# Designing a minibinder against a streptococcal LysR substrate-binding domain

The target was a LysR substrate-binding domain-containing protein from Streptococcus, and the sequence used may represent just one domain of it. The site combined an exposed strand edge with neighbouring helices and loops. All structures and binding outcomes described here were computed, not measured.

Target sequence: MQFNATDALEQLLNRQLDIALAITSSLPNITELEATFLYQSPIYLVVENSHPLSTLKTAKSTDLNNQTLMVSQISPKELKEAQEKVISKSQVKTFDSPNHSSTITNILSGRGVCLVPGFLKDNTPNLMWIPFEETSGIACSIVKRKDNHREVVQDFQKLLNKLLQDN

Starting binder, 77 residues: SDDDEELVAELEGLEPELVRRFIKEVKELVESGEVKGITVKEDEPPSGALIAVKVDDDGKATVRILRRFLLALLARR

The two are predicted to dock like this:
């Protein structure tokens, strides 16, 4: 029997947490836990407002030809797969950007573009968020122990549904 | 109100407008009776989670949430 090494899953199993929202693809099949799909996050190409790509309604891998694409080794599986599609289908330079804050700063200064999960999309000024076509996105699930019958799980699931469903 | 002020103190690392919107949504959730108060922290949740929740024996919920995820959730409204 295999356990995921993430701290969130360990804390659920030892009852230090009641619920967590996590990326579904990161979840092992653990008998004591259940995951309930909540949200499919798109992946966006993020550029600065005046970037030539900023007028696209959607982005394909080939649209990124001759761009500098920021990547991170700690990206979720689906994001890495999207980055790999761009690299395989276009002429990009890549450069490691280790965290979200550095990535945003580099975009705004004109040093590159990035693929970013939609669950991080916000109202930061001077960014354009363009849906990336060549992905199914990133599934996110509520995770709890199967024996956890507390109403707080339902309350937080309802809260997250309300916040994620409102456009 | 006194409840709003207490929750704002626990959220001091977040923008005030976002805190007020979050408090409004949370008030609608307190209907269960199991949650008697909510503390939200700007701490990083445990590895592998975007949000993590523990409700203690007194009915107080501690919510740990990535700041950028909270900002993104509230921006969708």
């Amino acid at each position: 029997m295999q356990f995921n090494a993430t701290d969130a899953l360990e804390q659920l199993l030892n009852r230090q947490l009641d619920i967590a929202l996590a990326i579904t693809s990161s979840l092992p099949n653990i008998t004591e836990l259940e995951a309930t799909f909540l949200y499919q996050s798109p992946i966006y190409l993020v550029v600065e407002n005046s970037h030539p790509l900023s007028t696209l309604k959607t982005a394909k891998s080939t649209d990124l030809n001759n761009q500098t694409l920021m990547v991170s080794q700690i990206s979720p599986k689906e994001l890495k797969e999207a980055q790999e599609k761009v690299i395989s289908k276009s002429q990009v330079k890549t450069f490691d950007s280790p965290n979200h804050s550095s990535t945003i700063t580099n975009i705004l200064s004109g040093r590159g573009v990035c693929l970013v999960p939609g669950f991080l999309k916000d109202n930061t000024p001077n960014l354009m968020w363009i849906p990336f076509e060549e992905t199914s996105g990133i599934a996110c699930s509520i995770v709890k122990r199967k024996d956890n019958h507390r109403e707080v799980v339902q309350d937080f699931q309802k809260l997250l549904n309300k916040l994620l469903q409102d456009n | 109100s006194d409840d709003d002020e207490e929750l704002v103190a626990e959220l001091e690392g977040l923008e005030p407008e976002l805190v007020r919107r979050f408090i409004k949504e949370v008030k609608e959730l307190v209907e269960s009776g199991e949650v008697k108060g909510i503390t939200v922290k700007e701490d990083e949740p445990p590895s592998g989670a975007l949000i993590a929740v523990k409700v203690d024996d007194d009915g107080k919920a501690t919510v740990r949430i990535l700041r950028r995820f909270l900002l993104a959730l509230l921006a969708r409204r």

In the starting model, the binder's second strand paired with the target's strand through backbone hydrogen bonds to Asp18, Ile19 and Leu21. The binder's second helix lay against target Asp155, Leu159 and Lys162, and its third helix reached His100, Phe119 and Leu120. This design served as the first lead. Every swap below was in the binder, and each variant was compared with the current lead.

1. Asp43Glu left predicted binding unchanged. This loop residue made no stable contact with the target at either length, so extending the acid probably offered nothing new. The starting design remained the current lead.

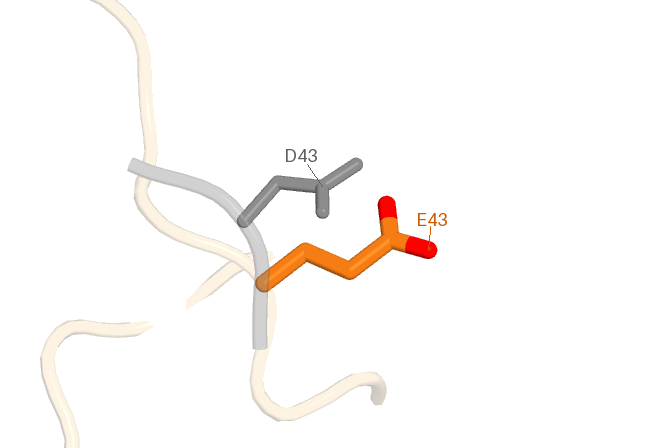
Asp43Glu, with no target residue near enough to draw; close-ups show the old side chain in gray, the new one in orange and target residues in blue. These views use one predicted model apiece and draw its polar contacts as dashes; the text follows the consensus of the predictions, so the two can differ.

2. With Leu29Phe, predicted affinity held steady. In the second helix, leucine had rested on target Asp155 and Leu159, whereas phenylalanine lay against Lys158, Leu159 and Lys162. The larger hydrophobic group seemed to trade one patch for an equivalent one, and it was not kept.

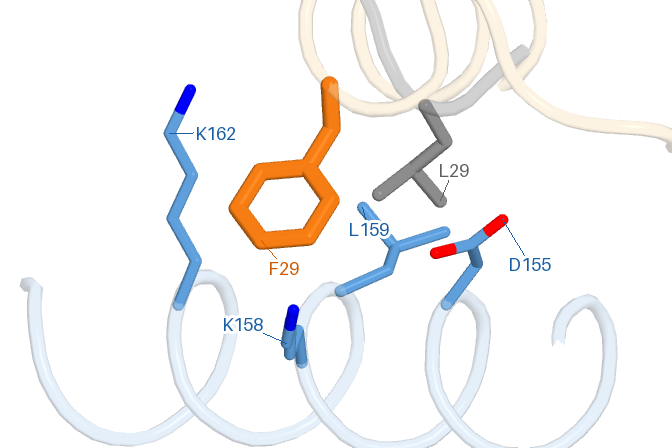
Leu29Phe near target Asp155, Lys158, Leu159 and Lys162, with the old binder laid onto the new pose.

3. Ala49Gly caused a large predicted loss. The alanine, in the loop just before the pairing strand, had only grazed target Ala8, Ala20 and Leu21, yet with glycine the binder could not be placed reliably. Such light contacts hardly explained the loss. Glycine's flexibility may have loosened the entry to the strand.

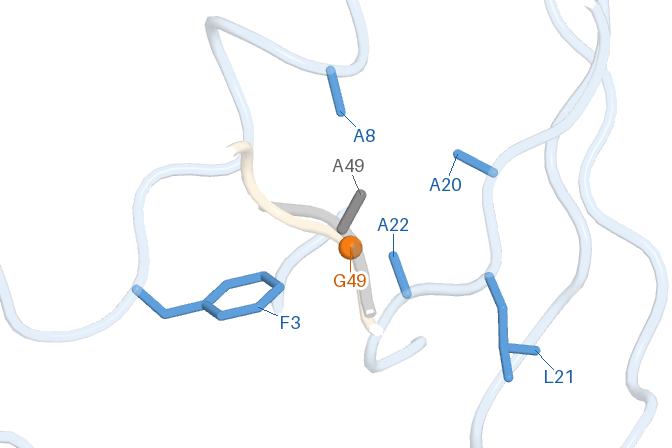
Ala49Gly beside target Phe3, Ala8, Ala20, Leu21 and Ala22.

4. Glu34Lys made no real difference to predicted binding. The loop glutamate had brushed target Glu151 and Val152, while lysine formed a salt bridge with Asp155. Exposed salt bridges often repay little more than the cost of displacing water, which may have applied here. The swap was set aside.

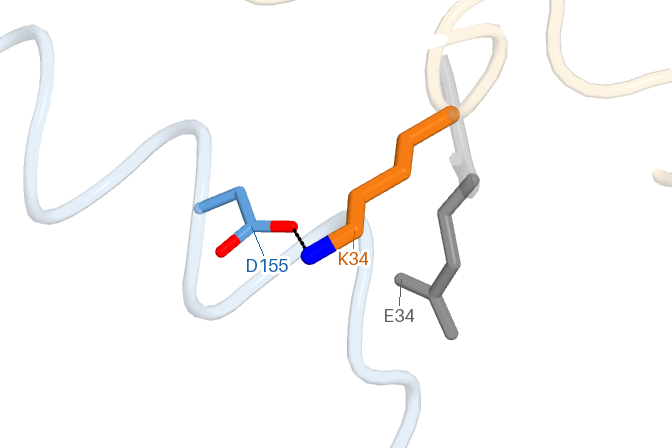
Glu34Lys and target Asp155, with the old binder laid onto the new pose.

5. Phe69Glu + Arg77Lys left predicted affinity about where it was. In the third helix, Phe69 had packed on target Leu21 and Phe119, but glutamate only skimmed Asp122. At the binder's tip, lysine gave up arginine's faint contact with target Asp166. The ring appeared dispensable in this pairing, although neither swap was tested alone. Neither was kept.

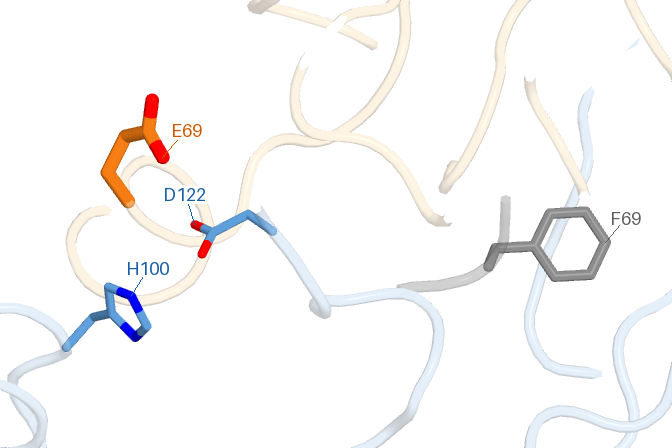
Phe69Glu with target His100 and Asp122, the old binder laid onto the new pose.

6. Ile51Arg sharply reduced predicted binding. Within the pairing strand, isoleucine had both hydrogen-bonded to the backbone of target Leu21 and packed against that residue. With arginine, no dependable binding geometry emerged. A long, charged side chain probably could not be accommodated on this hydrophobic face.

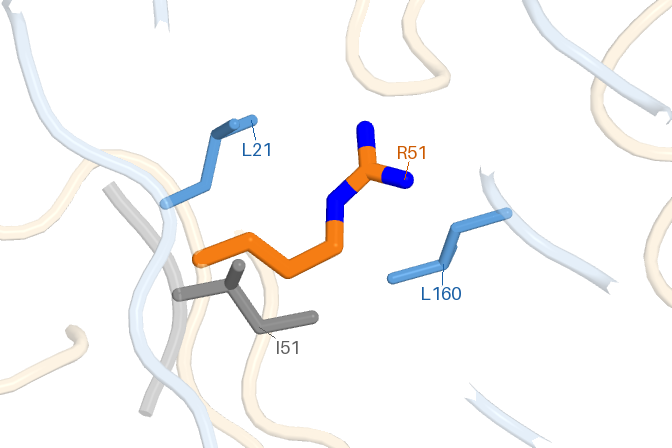
Ile51Arg beside target Leu21 and Leu160.

7. After Lys54Trp, predicted binding was unchanged. The strand lysine had formed a salt bridge with target Asp18 and a hydrogen bond to the Arg15 backbone, but also sat near the like charge of Arg150. Tryptophan retained only the packing on Gln16 and Leu17. Lost attraction and relieved repulsion may have cancelled, and lysine stayed.

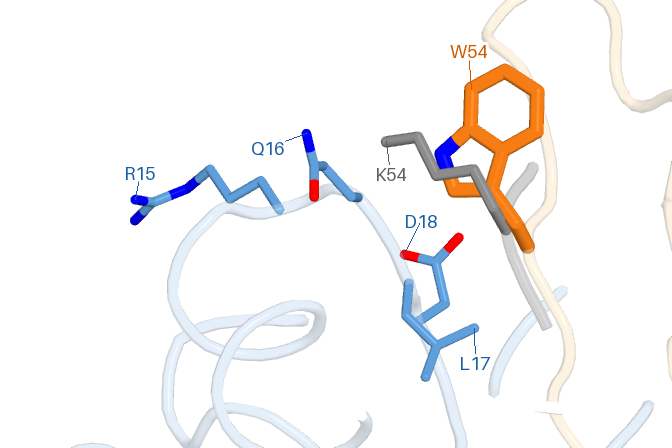
Lys54Trp with target Arg15, Gln16, Leu17 and Asp18.

8. Predicted affinity fell with Val55Ala. This strand position kept its backbone hydrogen bonds to target Asp18 and Arg150 and still touched Val152, but no longer packed on Arg150. Valine's branched side chain likely filled the space better, and it also favors strand geometry more than alanine does.

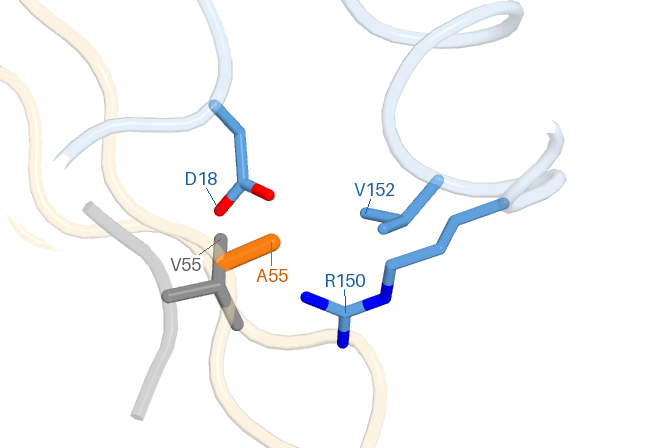
Val55Ala among target Asp18, Arg150 and Val152.

9. Leu29His gave a predicted gain. Histidine kept the contact with target Leu159 and exchanged Asp155 for Lys162, while the backbones of binder Glu31 and Ser32 gained hydrogen bonds to Asp155. Phenylalanine had also reached Lys162 without benefit, so the smaller, polar ring may have better suited this charged rim and let the adjacent loop settle. This variant became the current lead.

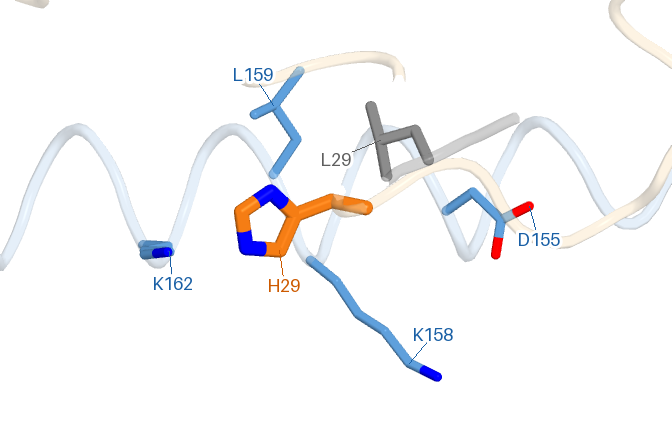
Leu29His near target Asp155, Lys158, Leu159 and Lys162.

10. Phe69Tyr improved predicted binding. The ring still packed on target Leu21 and Phe119, lost touch with Leu164, and added a hydrogen bond to Tyr39. Since the earlier glutamate variant had shed the ring without apparent cost, the new hydroxyl bond was a likelier explanation than packing alone. Contacts in the loop after the second helix also shifted. Tyr69 was carried forward with His29.

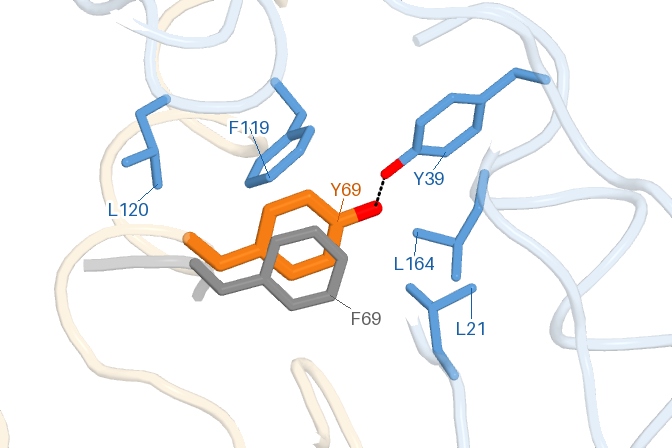
Phe69Tyr among target Leu21, Tyr39, Phe119, Leu120 and Leu164.

11. Arg68Gly brought a steep fall in predicted affinity. Arginine had packed on target His100, whereas glycine merely grazed Lys121 and Asp122. Binder Ala72 and Ala75 also lost their contacts with target Leu120 and Asp122, respectively. Removing the long side chain and putting flexible glycine in the third helix probably unseated that segment.

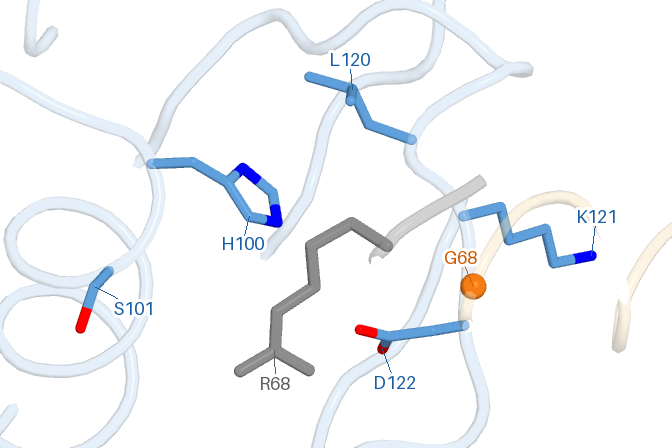
Arg68Gly near target His100, Leu120, Lys121 and Asp122.

12. Ala61Lys reduced predicted binding. Both residues, in the third strand, packed on target Phe156, but with lysine the binder's His29 lost target Lys162 and its Ser32 lost a hydrogen bond to Asp155. A bulky, charged group beside the aromatic ring may have nudged the neighbouring interface out of place.

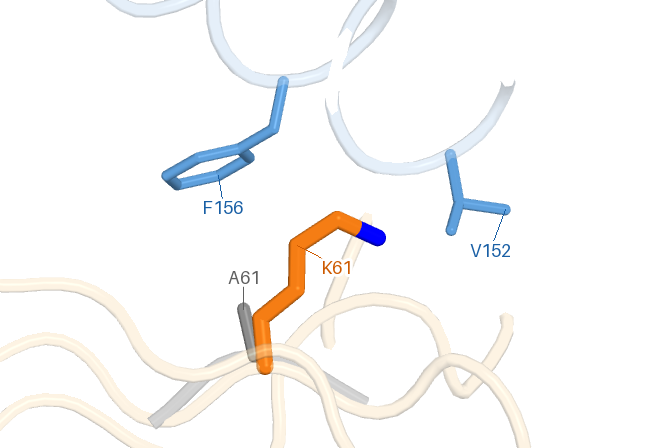
Ala61Lys beside target Val152 and Phe156.

13. Leu66Pro led to a predicted loss. Leucine, in the loop before the third helix, had touched target Met1, while proline had no lasting partner. Binder Val55 and Val63 also lost their packing on target Val153 and Phe156, respectively, suggesting that proline's restricted backbone disturbed more than one contact.

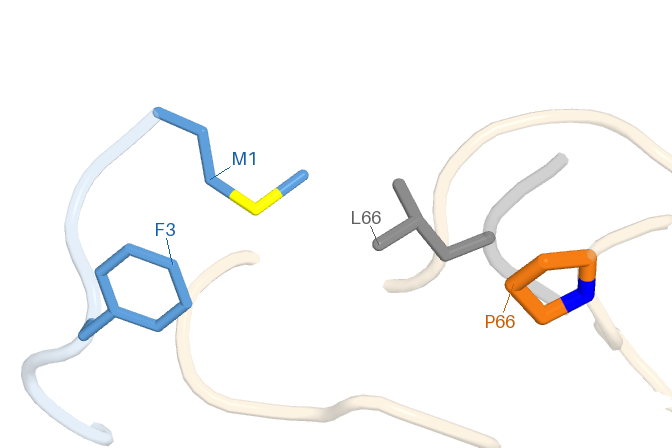
Leu66Pro near target Met1 and Phe3.

14. Predicted affinity rose with Ser47Pro + Leu71Arg. Loop proline kept serine's packing on target Asp7 but lost its backbone hydrogen bond with Ala8. In the third helix, Leu71 had lacked a stable partner, and arginine lightly touched target Asp122. Binder Arg76 also gained a hydrogen bond to the target's Phe119 backbone. A stiffer loop or a favorable charge could have helped, but the two effects were not separated. Both swaps entered the current lead.

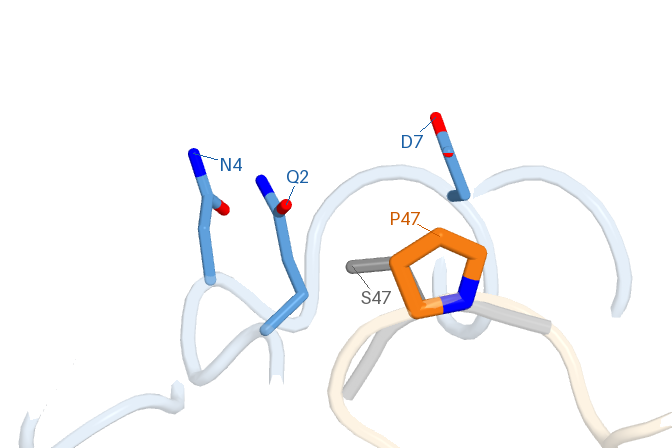
Ser47Pro beside target Gln2, Asn4 and Asp7.

15. With Asp43Glu + Val63Ile, predicted binding was reduced. Position 43 again stayed clear of the target, and position 63, in the third strand, still packed on target Phe156. The salt bridge from binder Glu31 to target Lys162 disappeared. Because Asp43Glu alone had been neutral in the starting design, crowding by isoleucine was the likelier cause, though it was not tested separately.

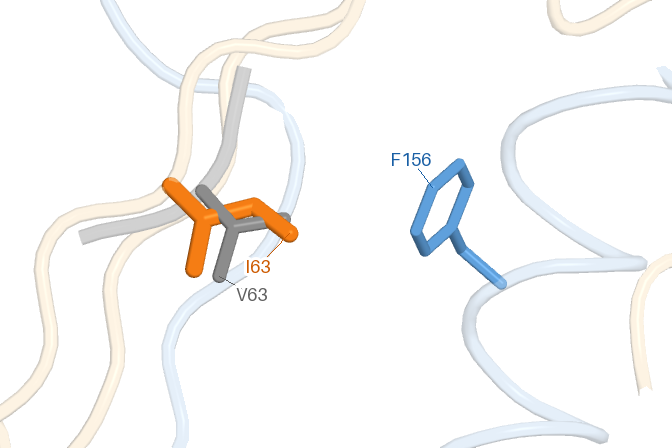
Val63Ile against target Phe156.

16. Ala52Glu lowered predicted affinity. This residue in the pairing strand touched target Leu17 before and after, but binder Pro46 lost its packing on target Asp7 and Ala8. A carboxylate was probably poorly suited to the nonpolar surroundings and may have displaced the nearby loop.

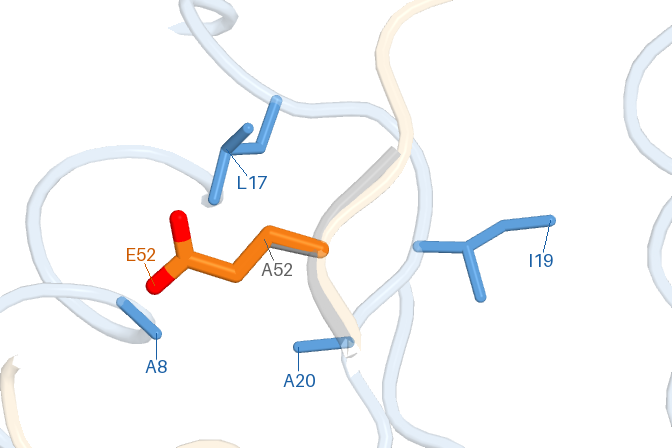
Ala52Glu among target Ala8, Leu17, Ile19 and Ala20.

17. Asp56Leu produced a large predicted loss. At the end of the pairing strand, both residues made a backbone hydrogen bond to target Arg150, so the direct contacts did not explain the result. Aspartate may have supported the following turn or complemented that arginine's charge. Farther away, binder Glu31, Arg68 and Arg76 lost contacts.

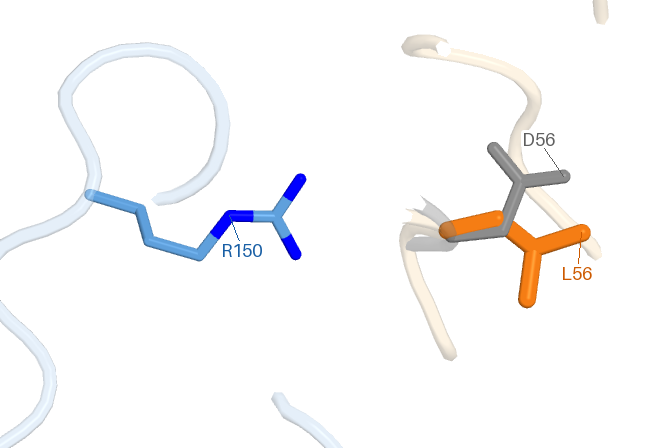
Asp56Leu beside target Arg150.

18. Glu34Gln + Ala52Val left predicted binding essentially unchanged. Glutamine kept the loop's packing on target Glu151, Val152 and Asp155 while removing the like-charge pairing with Glu151. Valine added target Ala20 to the Leu17 contact, but binder Pro46 and Pro47 lost target Gln11 and Asp7, respectively. Gains and losses may have balanced, and neither swap was kept.

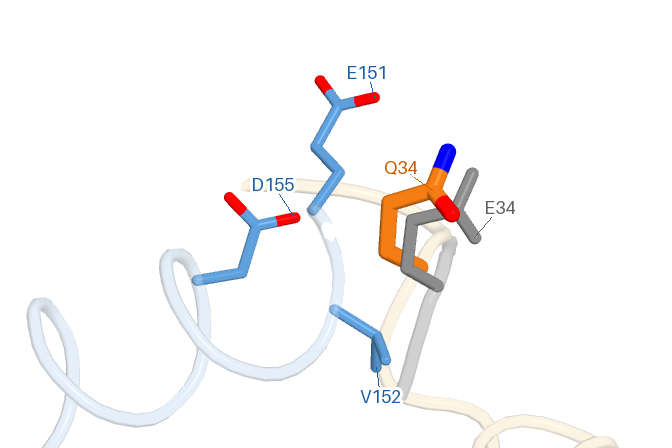
Glu34Gln with target Glu151, Val152 and Asp155.

The best design overall was variant 14, carrying Leu29His + Ser47Pro + Phe69Tyr + Leu71Arg. It showed a large predicted gain over the start, and its interface was modelled with confidence.

Final binder: SDDDEELVAELEGLEPELVRRFIKEVKEHVESGEVKGITVKEDEPPPGALIAVKVDDDGKATVRILRRYLRALLARR

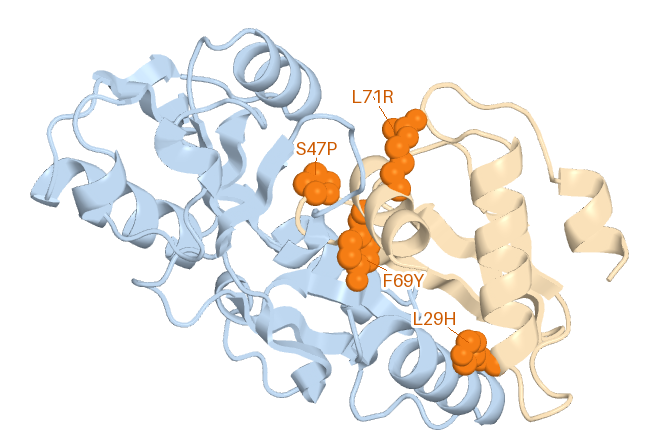
The whole final complex, with the target in pale blue, the binder in pale orange and side chains that differ from the start as orange spheres.

## What the predictions favor for this target

The predictions favored an interface built on binder residues 50 to 56, running along the target's strand from Asp18 to Leu21 and reaching Arg150. Preferred side chains were a hydrophobic isoleucine at 51, a small nonpolar residue at 52, valine at 55 and aspartate at 56, with alanine at 49 leading in. Against target Phe156, the models favored compact Ala61 and probably Val63.

The flanks favored side chains that combine packing with polarity: binder His29 against target Lys162, Arg68 against His100, and Tyr69 on Leu21 and Phe119 with a hydrogen bond to Tyr39. Binder Pro47 and Arg71 were supported only as a pair, while positions 34, 43 and 54 tolerated the replacements tried.

The predictions argued against arginine at 51, glutamate at 52, lysine at 61, glycine at 49 or 68, proline at 66, a shortened side chain at 55 and leucine at 56. They favored preserving the paired strand and its close nonpolar fit while refining polar contacts around the edges.